# Editing a minibinder against a bacterial methyltransferase

Target, a bacterial methyltransferase family protein (possibly one domain of it): MPETPAARLSDAELGASHIMEVGAGFWPAKTLLSAVELDLFSHLGGASMSGEEVGARLALHPRAIYDFLDALVALGFLERDGEGTDGRYRNSAEAAAFLDKQSPTYVGGFLEMCNARSYGFWGELTEALKTGEPQTEVKLTGKPIFEELYSDPARLEQFMQ

Starting minibinder: QSLMEFFKEIMKKYHPEFRLIYGLDDIDIDDIDAFLDDDDGAIEYLERIFAAIGANPEPFEEFVRVLKQ

This is the structural model for those sequences.
């Protein structure tokens, strides 16, 4: 990248590309979160699979398998050998280290919670700004989950050890 | 950049939204940046986020082990 963003946004050459990149940031994020939800990286492990094998393993509809897997290649989480429907996919080094459950440095659990809970809560940010109300489990119980989960000093002490 | 430092920067940058979305009003700390710059403060903040989203303790404990590497 040769220039800073400011230099590329001179008065004479203003464009909307930064706006679109930020506003569409959920596209690559959800692509990754869906792959984590499917446990794709653990199913691959140290092996390689065709898109057809992945589809069968994960019970995915064939319509979008190759486009989905190729998006993950473009994001750097998978590597592909070969082309077209003969292509085979394997974990990148990054995915093998951090997104395969067999790895001692697995971080996918955090992303699973982001996908299952936080993603939807953040989808309600505009409502939260208008109402001042949190968009969390509190709305379901009427109590802060933090108080219920961490009102037990023994349990909290275990976390801090 | 370590994973711990990455999360410290994200939490500082988005603290106002995190506070609103996750209901973190009882974290009323005058200097949130100083609180989050400390490893123990950052871990406590993440713990409260995990609690707010209804996470069981085990996924958070596993995540902390990774952060401390």
């Amino acid at each position: 990248m040769p220039e800073t963003p400011a230099a590329r946004l001179s008065d004479a050459e203003l464009g909307a590309s930064h706006i679109m990149e930020v506003g569409a940031g959920f596209w690559p994020a959800k692509t990754l979160l869906s792959a984590v939800e499917l446990d794709l990286f653990s199913h691959l492990g140290g092996a390689s699979m065709s898109g057809e094998e992945v589809g069968a393993r994960l019970a995915l509809h064939p319509r979008a398998i190759y486009d989905f897997l190729d998006a993950l290649v473009a994001l750097g989480f998978l590597e592909r050998d070969g082309e077209g429907t003969d292509g085979r996919y394997r974990n990148s080094a990054e995915a093998a280290a951090f997104l395969d459950k067999q790895s001692p440095t697995y971080v996918g659990g955090f992303l699973e919670m982001c996908n299952a809970r936080s993603y939807g809560f953040w989808g309600e940010l505009t409502e939260a700004l208008k109402t001042g109300e949190p968009q969390t489990e509190v709305k379901l119980t009427g109590k802060p989950i933090f108080e219920e989960l961490y009102s037990d000093p023994a349990r909290l002490e275990q976390f801090m050890q | 950049q370590s994973l711990m430092e990455f999360f410290k920067e994200i939490m500082k940058k988005y603290h106002p939204e995190f506070r609103l979305i996750y209901g973190l009003d009882d974290i009323d700390i005058d200097d949130i940046d100083a609180f989050l710059d400390d490893d123990d403060g950052a871990i406590e903040y993440l713990e409260r986020i995990f609690a707010a989203i209804g996470a069981n303790p085990e996924p958070f404990e596993e995540f902390v082990r990774v952060l401390k590497q």

The site has two neighbouring, largely hydrophobic patches. Helix 1 of the binder meets the target around F121, W122 and L125, while helices 3 and 4 cover V107, F110 and M113. Below, residues numbered up to 69 are the binder's, and higher numbers are the target's.

All structures and changes in binding here are computed, not measured. Each variant is made from the incumbent, the best design so far, and its edits are kept only if it takes that title.

## 1. R48K/I53A

Problem: In helix 3, R48 has no steady target contact, while I53 rests against M113, R117 and F121. What follows from swapping one positive residue for another and trimming the isoleucine?

Solution: Predicted binding is about the same, so the starting design stays. A53 loses F121 but keeps M113 and a backbone hydrogen bond to R117. Binder F50 now reaches M113, which may compensate.

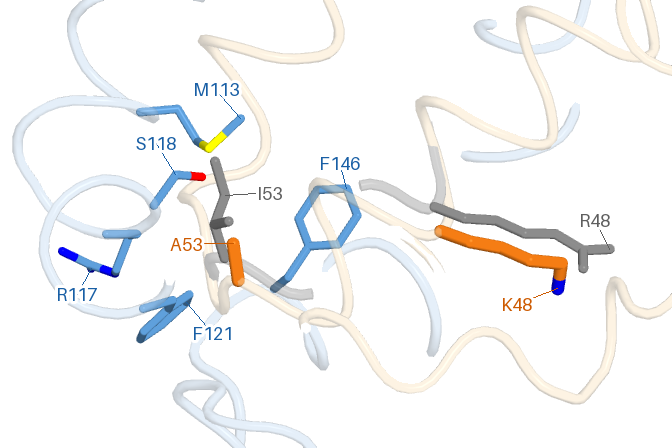
I53A and R48K near target M113, R117 and F121, with old side chains gray, new ones orange and target residues blue. In every panel, a dashed line is a polar contact in that particular model; the discussion ignores those that don't recur across predictions.

## 2. E47D/F60G/F63P

Problem: E47 and F60 make no lasting contact, and F63, in helix 4, lies against F110. How does the binder take a shorter acid, a glycine and a proline?

Solution: The variant is predicted to bind worse, and its placement is too uncertain to read contacts from. Glycine and proline both tend to destabilize helices, so helix 4 may suffer.

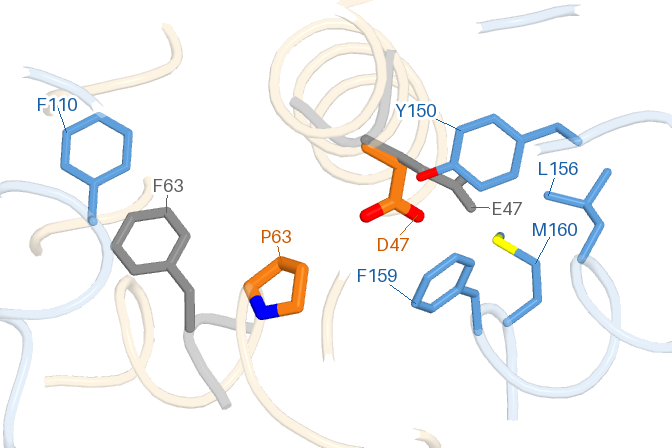
F63P and E47D, with the variant laid onto the earlier pose and target F110, Y150 and F159 drawn.

## 3. I21F/F50H

Problem: I21 sits among F121, W122, L125 and Q135, and F50 touches F110. What do a larger side chain at 21 and a polar ring at 50 do?

Solution: The calculation disfavors them and finds no reliable pose. Phenylalanine may crowd the first patch, or histidine may suit the second poorly.

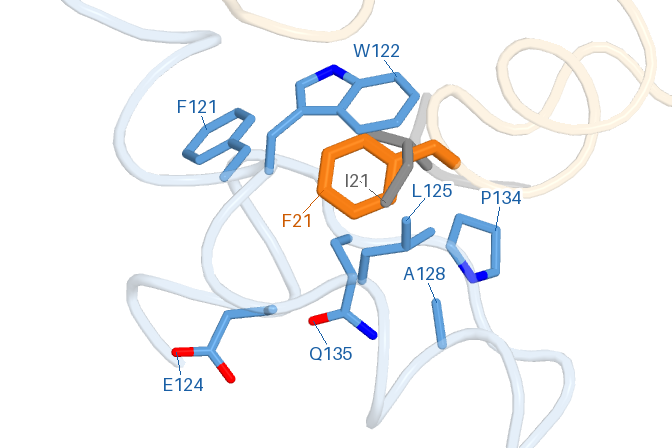
I21F beside target F121, W122, L125 and Q135.

## 4. E17L

Problem: E17, in helix 1, lies against W122 and L125. What happens when its charge is removed?

Solution: E17L is predicted to bind better and becomes the incumbent. L17 touches W122, although its L125 contact and that of A51 with F146 lapse in this model. The edit stands alone, so it earns the credit: leucine probably suits the tryptophan's nonpolar surface better than a carboxylate, which prefers water.

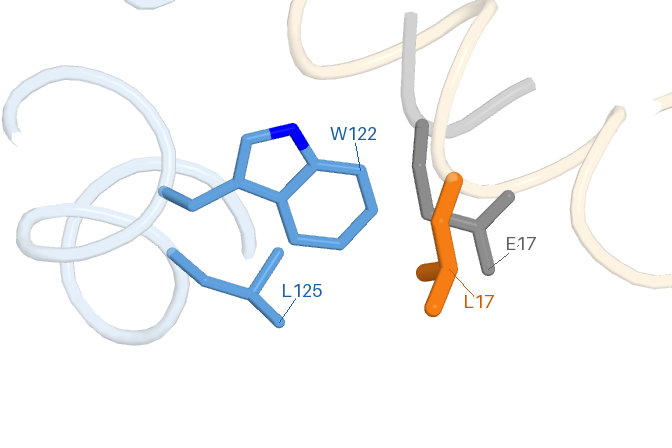
E17L beside target W122 and L125.

## 5. F18I/P59G

Problem: F18 also meets W122, and P59, in helix 4, grazes M113 and F159. How do isoleucine and glycine compare?

Solution: The pair is favored by the calculation and carried forward. I18 keeps W122, while G59 has no steady contact. Isoleucine may fit the tryptophan more comfortably, or losing proline may relax helix 4; the contacts do not decide.

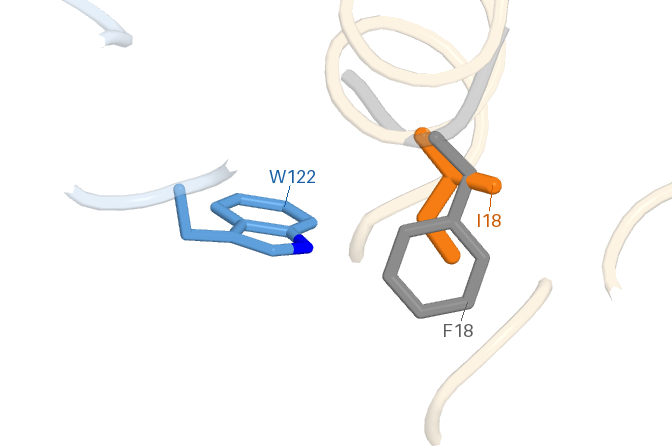
F18I beside target W122.

## 6. K12A/I53A/V64A

Problem: K12 and V64 do not engage the target, while I53 touches M113, R117 and F121. What if all three become alanine?

Solution: This is a better predicted binder and the new incumbent. A53 gives up F121 and shows the backbone hydrogen bond to R117. F50 gains G109 and M113, and F63 gains V107, suggesting that these helices settle closer. I53A brought no gain in variant 1, so the other alanines or the changed background may matter.

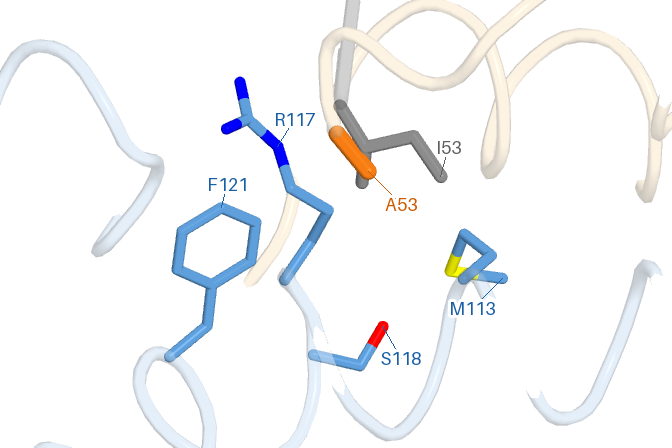
I53A beside target M113, R117 and F121.

## 7. K13Q/F63L

Problem: K13, in helix 1, has no regular partner on the target, and F63 now spans V107 and F110. What comes of glutamine and leucine here?

Solution: The variant is predicted to bind better, and both edits are kept. L63 holds the same partners, and E62 now leans on Y106. The smaller leucine may let helix 4 seat more snugly, though K13Q could contribute.

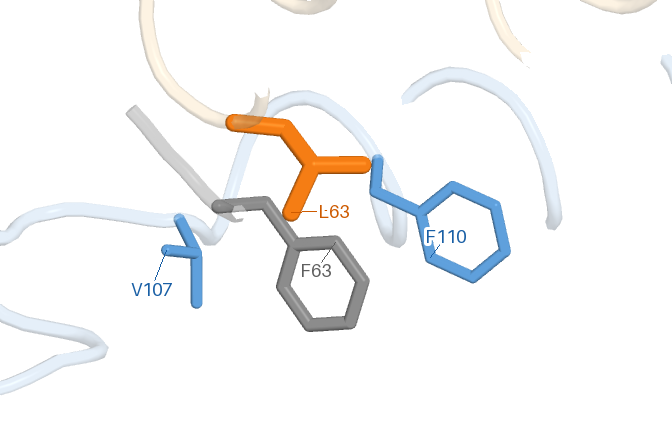
F63L beside target V107 and F110.

## 8. L63P/Q69Y

Problem: L63 covers V107 and F110, and the terminal Q69 just brushes T105. What is the net effect of proline at one and tyrosine at the other?

Solution: The result is a poorer predicted binder. Y69 reaches F98, T105 and V107, but P63 loses its partners and the pose shifts, separating E62 from Y106. The new contacts apparently cannot offset a proline in helix 4.

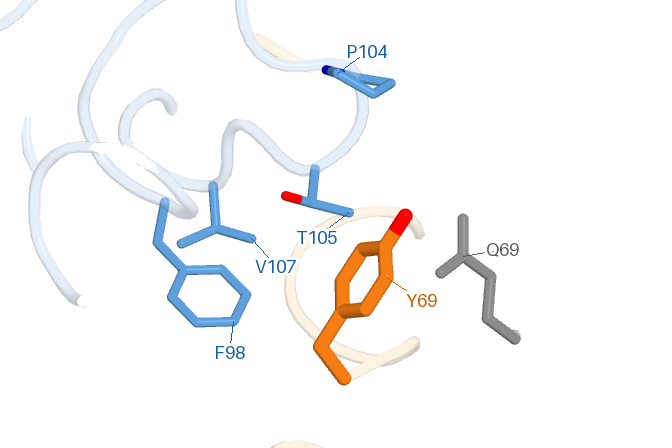
Q69Y near target F98, T105 and V107, with the old binder laid onto the new pose.

## 9. F7G/L20M/N56L

Problem: In helix 1, F7 meets F110, and L20 meets A128, L129 and G132. N56, in a loop, has no steady contact. How does this combination fare?

Solution: It is predicted to bind far worse. G7 loses F110, M20 loses G132, and L56 finds no partner. I21 also parts from F121. Removing the ring at 7 is the likeliest cause, since it uncovers hydrophobic surface and glycine can loosen the helix.

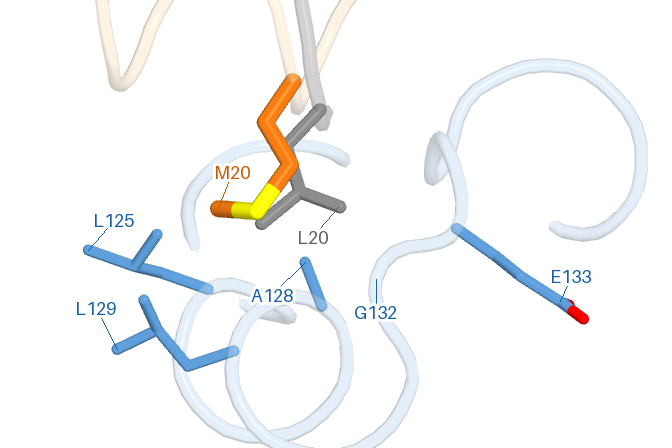
L20M beside target A128, L129 and G132.

## 10. G54N/P57D/L63P

Problem: Neither loop residue G54 nor helix 4's P57 holds the target, while L63 touches V107 and F110. What do two polar residues and a relocated proline do?

Solution: The calculation strongly disfavors them. P63 again loses its contacts and the binder moves, while N54 only skims R117 and D57 gains nothing. Every variant with P63 has fared worse, which points to the proline, though it has never come alone.

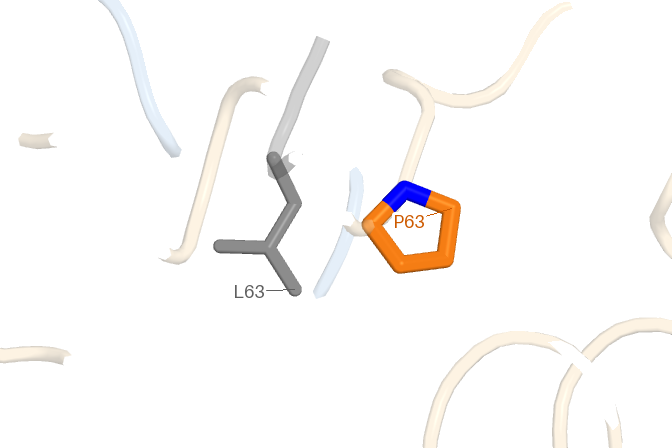
L63P, with the old binder laid onto the new pose and no target residue close enough to draw.

## 11. F7Y/I18V/G54S

Problem: F7 touches F110, I18 touches W122, and G54 has no steady partner. Do these small chemical changes register?

Solution: They do: the variant is predicted to bind worse. V18 keeps W122 and S54 grazes R117 and V138, but Y7 loses F110, perhaps because its hydroxyl fits poorly there. A new hydrogen bond from E62 to the G109 backbone does not make up the difference.

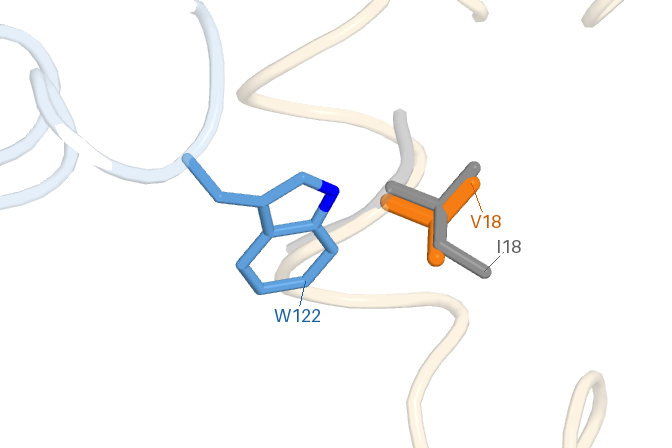
I18V beside target W122.

## 12. I21T/L63M

Problem: I21 contacts F121, W122 and L125 and forms a backbone hydrogen bond with Q135. L63 contacts V107 and F110. Can threonine and methionine stand in?

Solution: This is a much poorer predicted binder. M63 keeps both partners, whereas T21 loses L125 and Q135, hydrogen bond included. That implicates threonine, probably too small and polar for this spot.

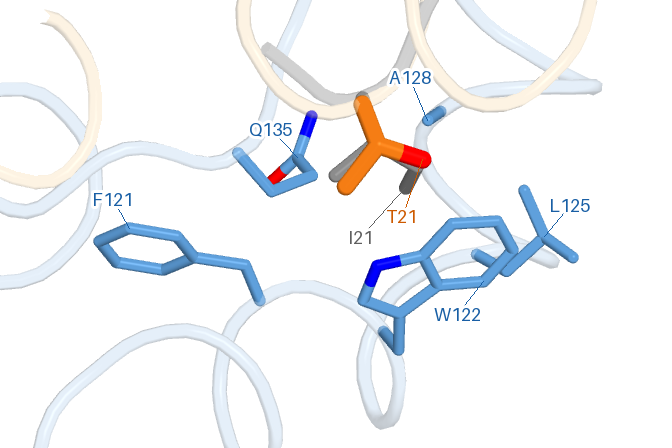
I21T beside target F121, W122, L125 and Q135.

## 13. Y22H/E62M

Problem: Y22, in helix 1, hydrogen-bonds to S118 and W122 and rests against F121. E62 touches Y106. What changes with histidine and methionine?

Solution: The pair is disfavored by the calculation. Yet H22 keeps both hydrogen bonds and F121, and M62 keeps Y106, so the contacts leave the decline unexplained.

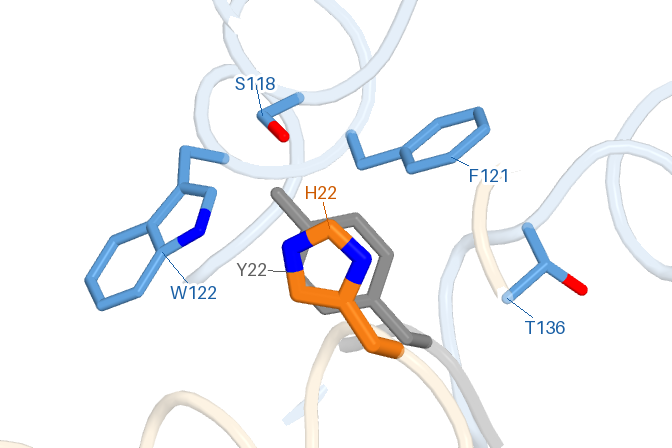
Y22H beside target S118, F121 and W122.

## 14. A51E/A55G

Problem: A51, in helix 3, is now free of steady contact, while loop residue A55 touches M113. What if one gains a charge and the other loses its methyl group?

Solution: The calculation sees little difference, and the incumbent stays. E51 finds no partner and G55 only brushes M113, suggesting that this methyl contributes little.

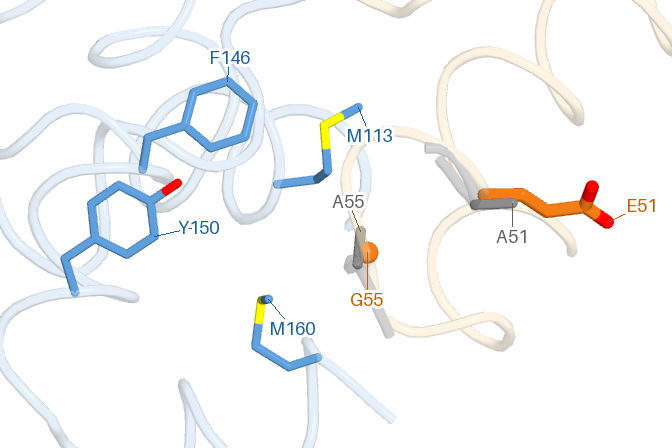
A55G and A51E near target M113, F146 and Y150.

## 15. A53L/A55Y

Problem: A53 contacts M113 and R117, and A55 shares M113. What does more bulk at both positions do?

Solution: The variant is predicted to bind worse. L53 reaches F121, but Y55 loses M113, the pose shifts and F50 leaves G109. Since position 53 has already housed isoleucine, the tyrosine may be the harder one to accommodate.

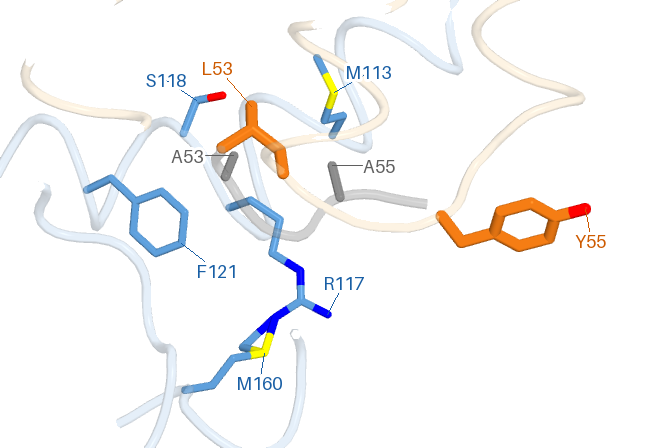
A53L and A55Y near target M113, R117 and F121.

## 16. F7W/L63R

Problem: F7 and L63 both touch F110, and L63 also meets V107. How does this patch receive tryptophan and arginine?

Solution: The variant is strongly disfavored by the calculation. W7 keeps F110, but R63 has no steady contact, and the shifted binder loses its holds on Y106 and T105. A charge probably cannot settle on so hydrophobic a surface.

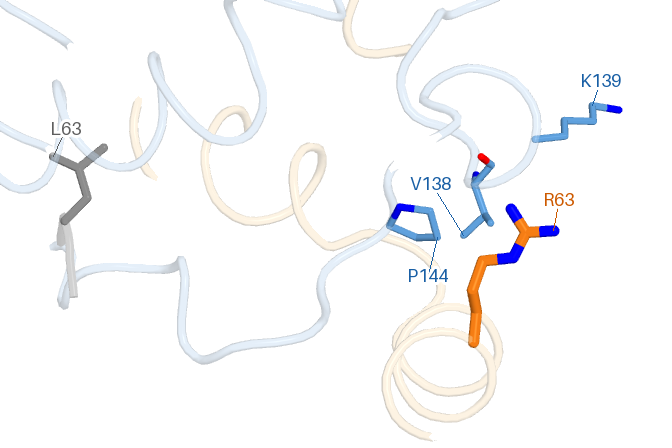
L63R near target V138, K139 and P144, with the old binder laid onto the new pose.

## 17. Y22I/G59A/E62Y

Problem: Y22 bonds to S118 and W122, G59 skims G109 and F110, and E62 touches Y106. What happens with a more hydrophobic residue at each?

Solution: This variant is predicted to bind far worse. A59 meets G109 and Y62 keeps Y106, but I22 forms neither hydrogen bond and scarcely reaches F121. Losing both the ring and its polar tip is the likely cost.

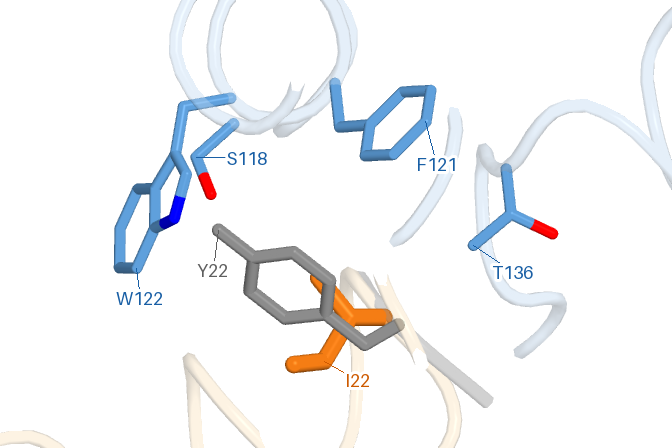
Y22I beside target S118, F121 and W122.

## 18. L17F/Y22F

Problem: In the incumbent, L17 touches W122 and L125, and Y22 bonds to S118 and W122. How does phenylalanine serve at both?

Solution: It gives a poorer predicted binder. F22 still lies against F121 but, lacking a hydroxyl, loses both hydrogen bonds. F17 keeps only W122, from which I18 is parted. Either lost bonding or crowding could be responsible.

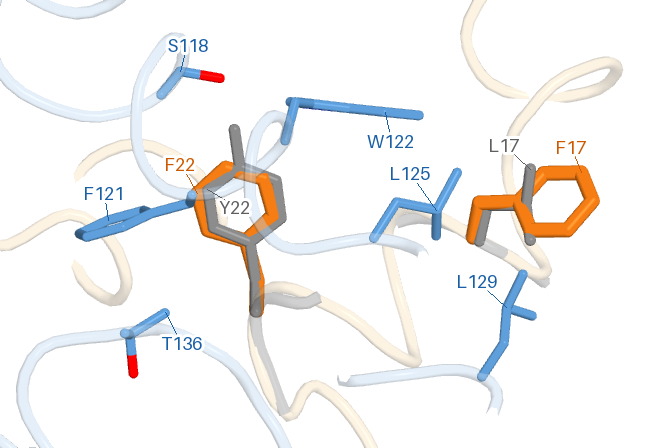
Y22F and L17F near target S118, F121, W122 and L125.

## 19. I18F/E62D

Problem: I18 touches W122, and E62 touches Y106. What follows from restoring phenylalanine at 18 and shortening the acid?

Solution: The calculation disfavors the pair. F18 keeps W122, while D62 hardly reaches Y106. This agrees with variant 5 in suggesting isoleucine at 18, but the shorter acid could equally be the cause.

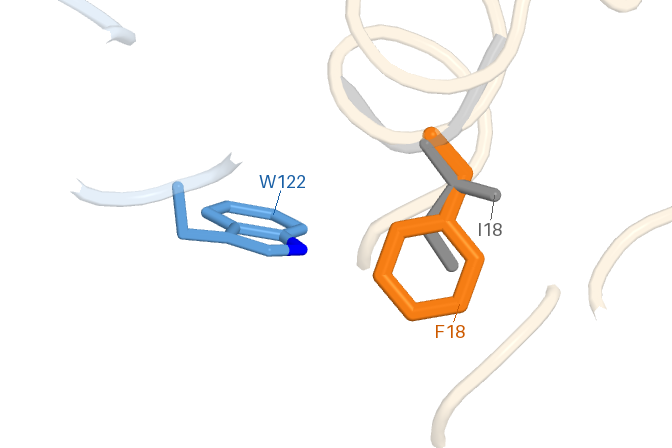
I18F beside target W122.

## What this target wants

The best design is variant 7, which carries K12A/K13Q/E17L/F18I/I53A/P59G/F63L/V64A. It is predicted to bind far better than the start, with a confidently modelled interface.

Final sequence: QSLMEFFKEIMAQYHPLIRLIYGLDDIDIDDIDAFLDDDDGAIEYLERIFAAAGANPEGFEELARVLKQ

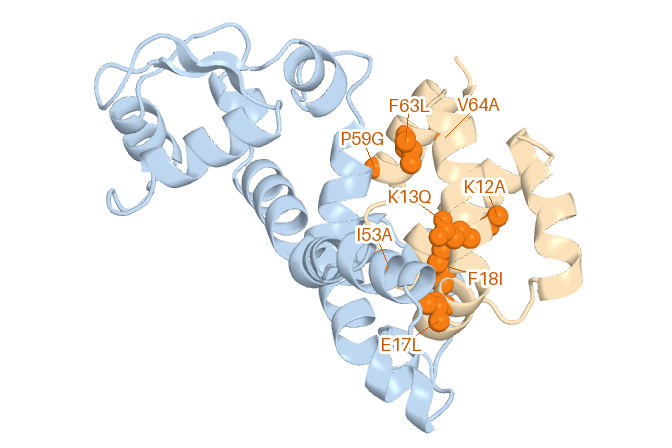
The final complex, with the target pale blue, the binder pale orange and side chains that differ from the start as orange spheres.

Around target W122 and L125, the predictions favor medium-sized aliphatic side chains: L17, I18 and I21, with L20 reaching A128 and L129. Only leucine at 17 is supported by an isolated edit. At 22 they favor tyrosine, whose ring meets F121 and whose hydroxyl can bond to S118 and W122.

Around target F110, they favor a hydrophobic cluster of F7, F50 and L63, flanked by E62 at Y106 and V66 at T105 and V107. Small residues at 53 and 55 suffice beside M113, where the hydrogen bond to R117 needs only the binder's backbone.

Judging from combined edits, the predictions argue against proline or arginine at 63, glycine or tyrosine at 7, a small polar residue at 21, loss of the ring or hydroxyl at 22, and added bulk at 55. Contacts gained at the edge do not appear to repay disturbing either hydrophobic patch.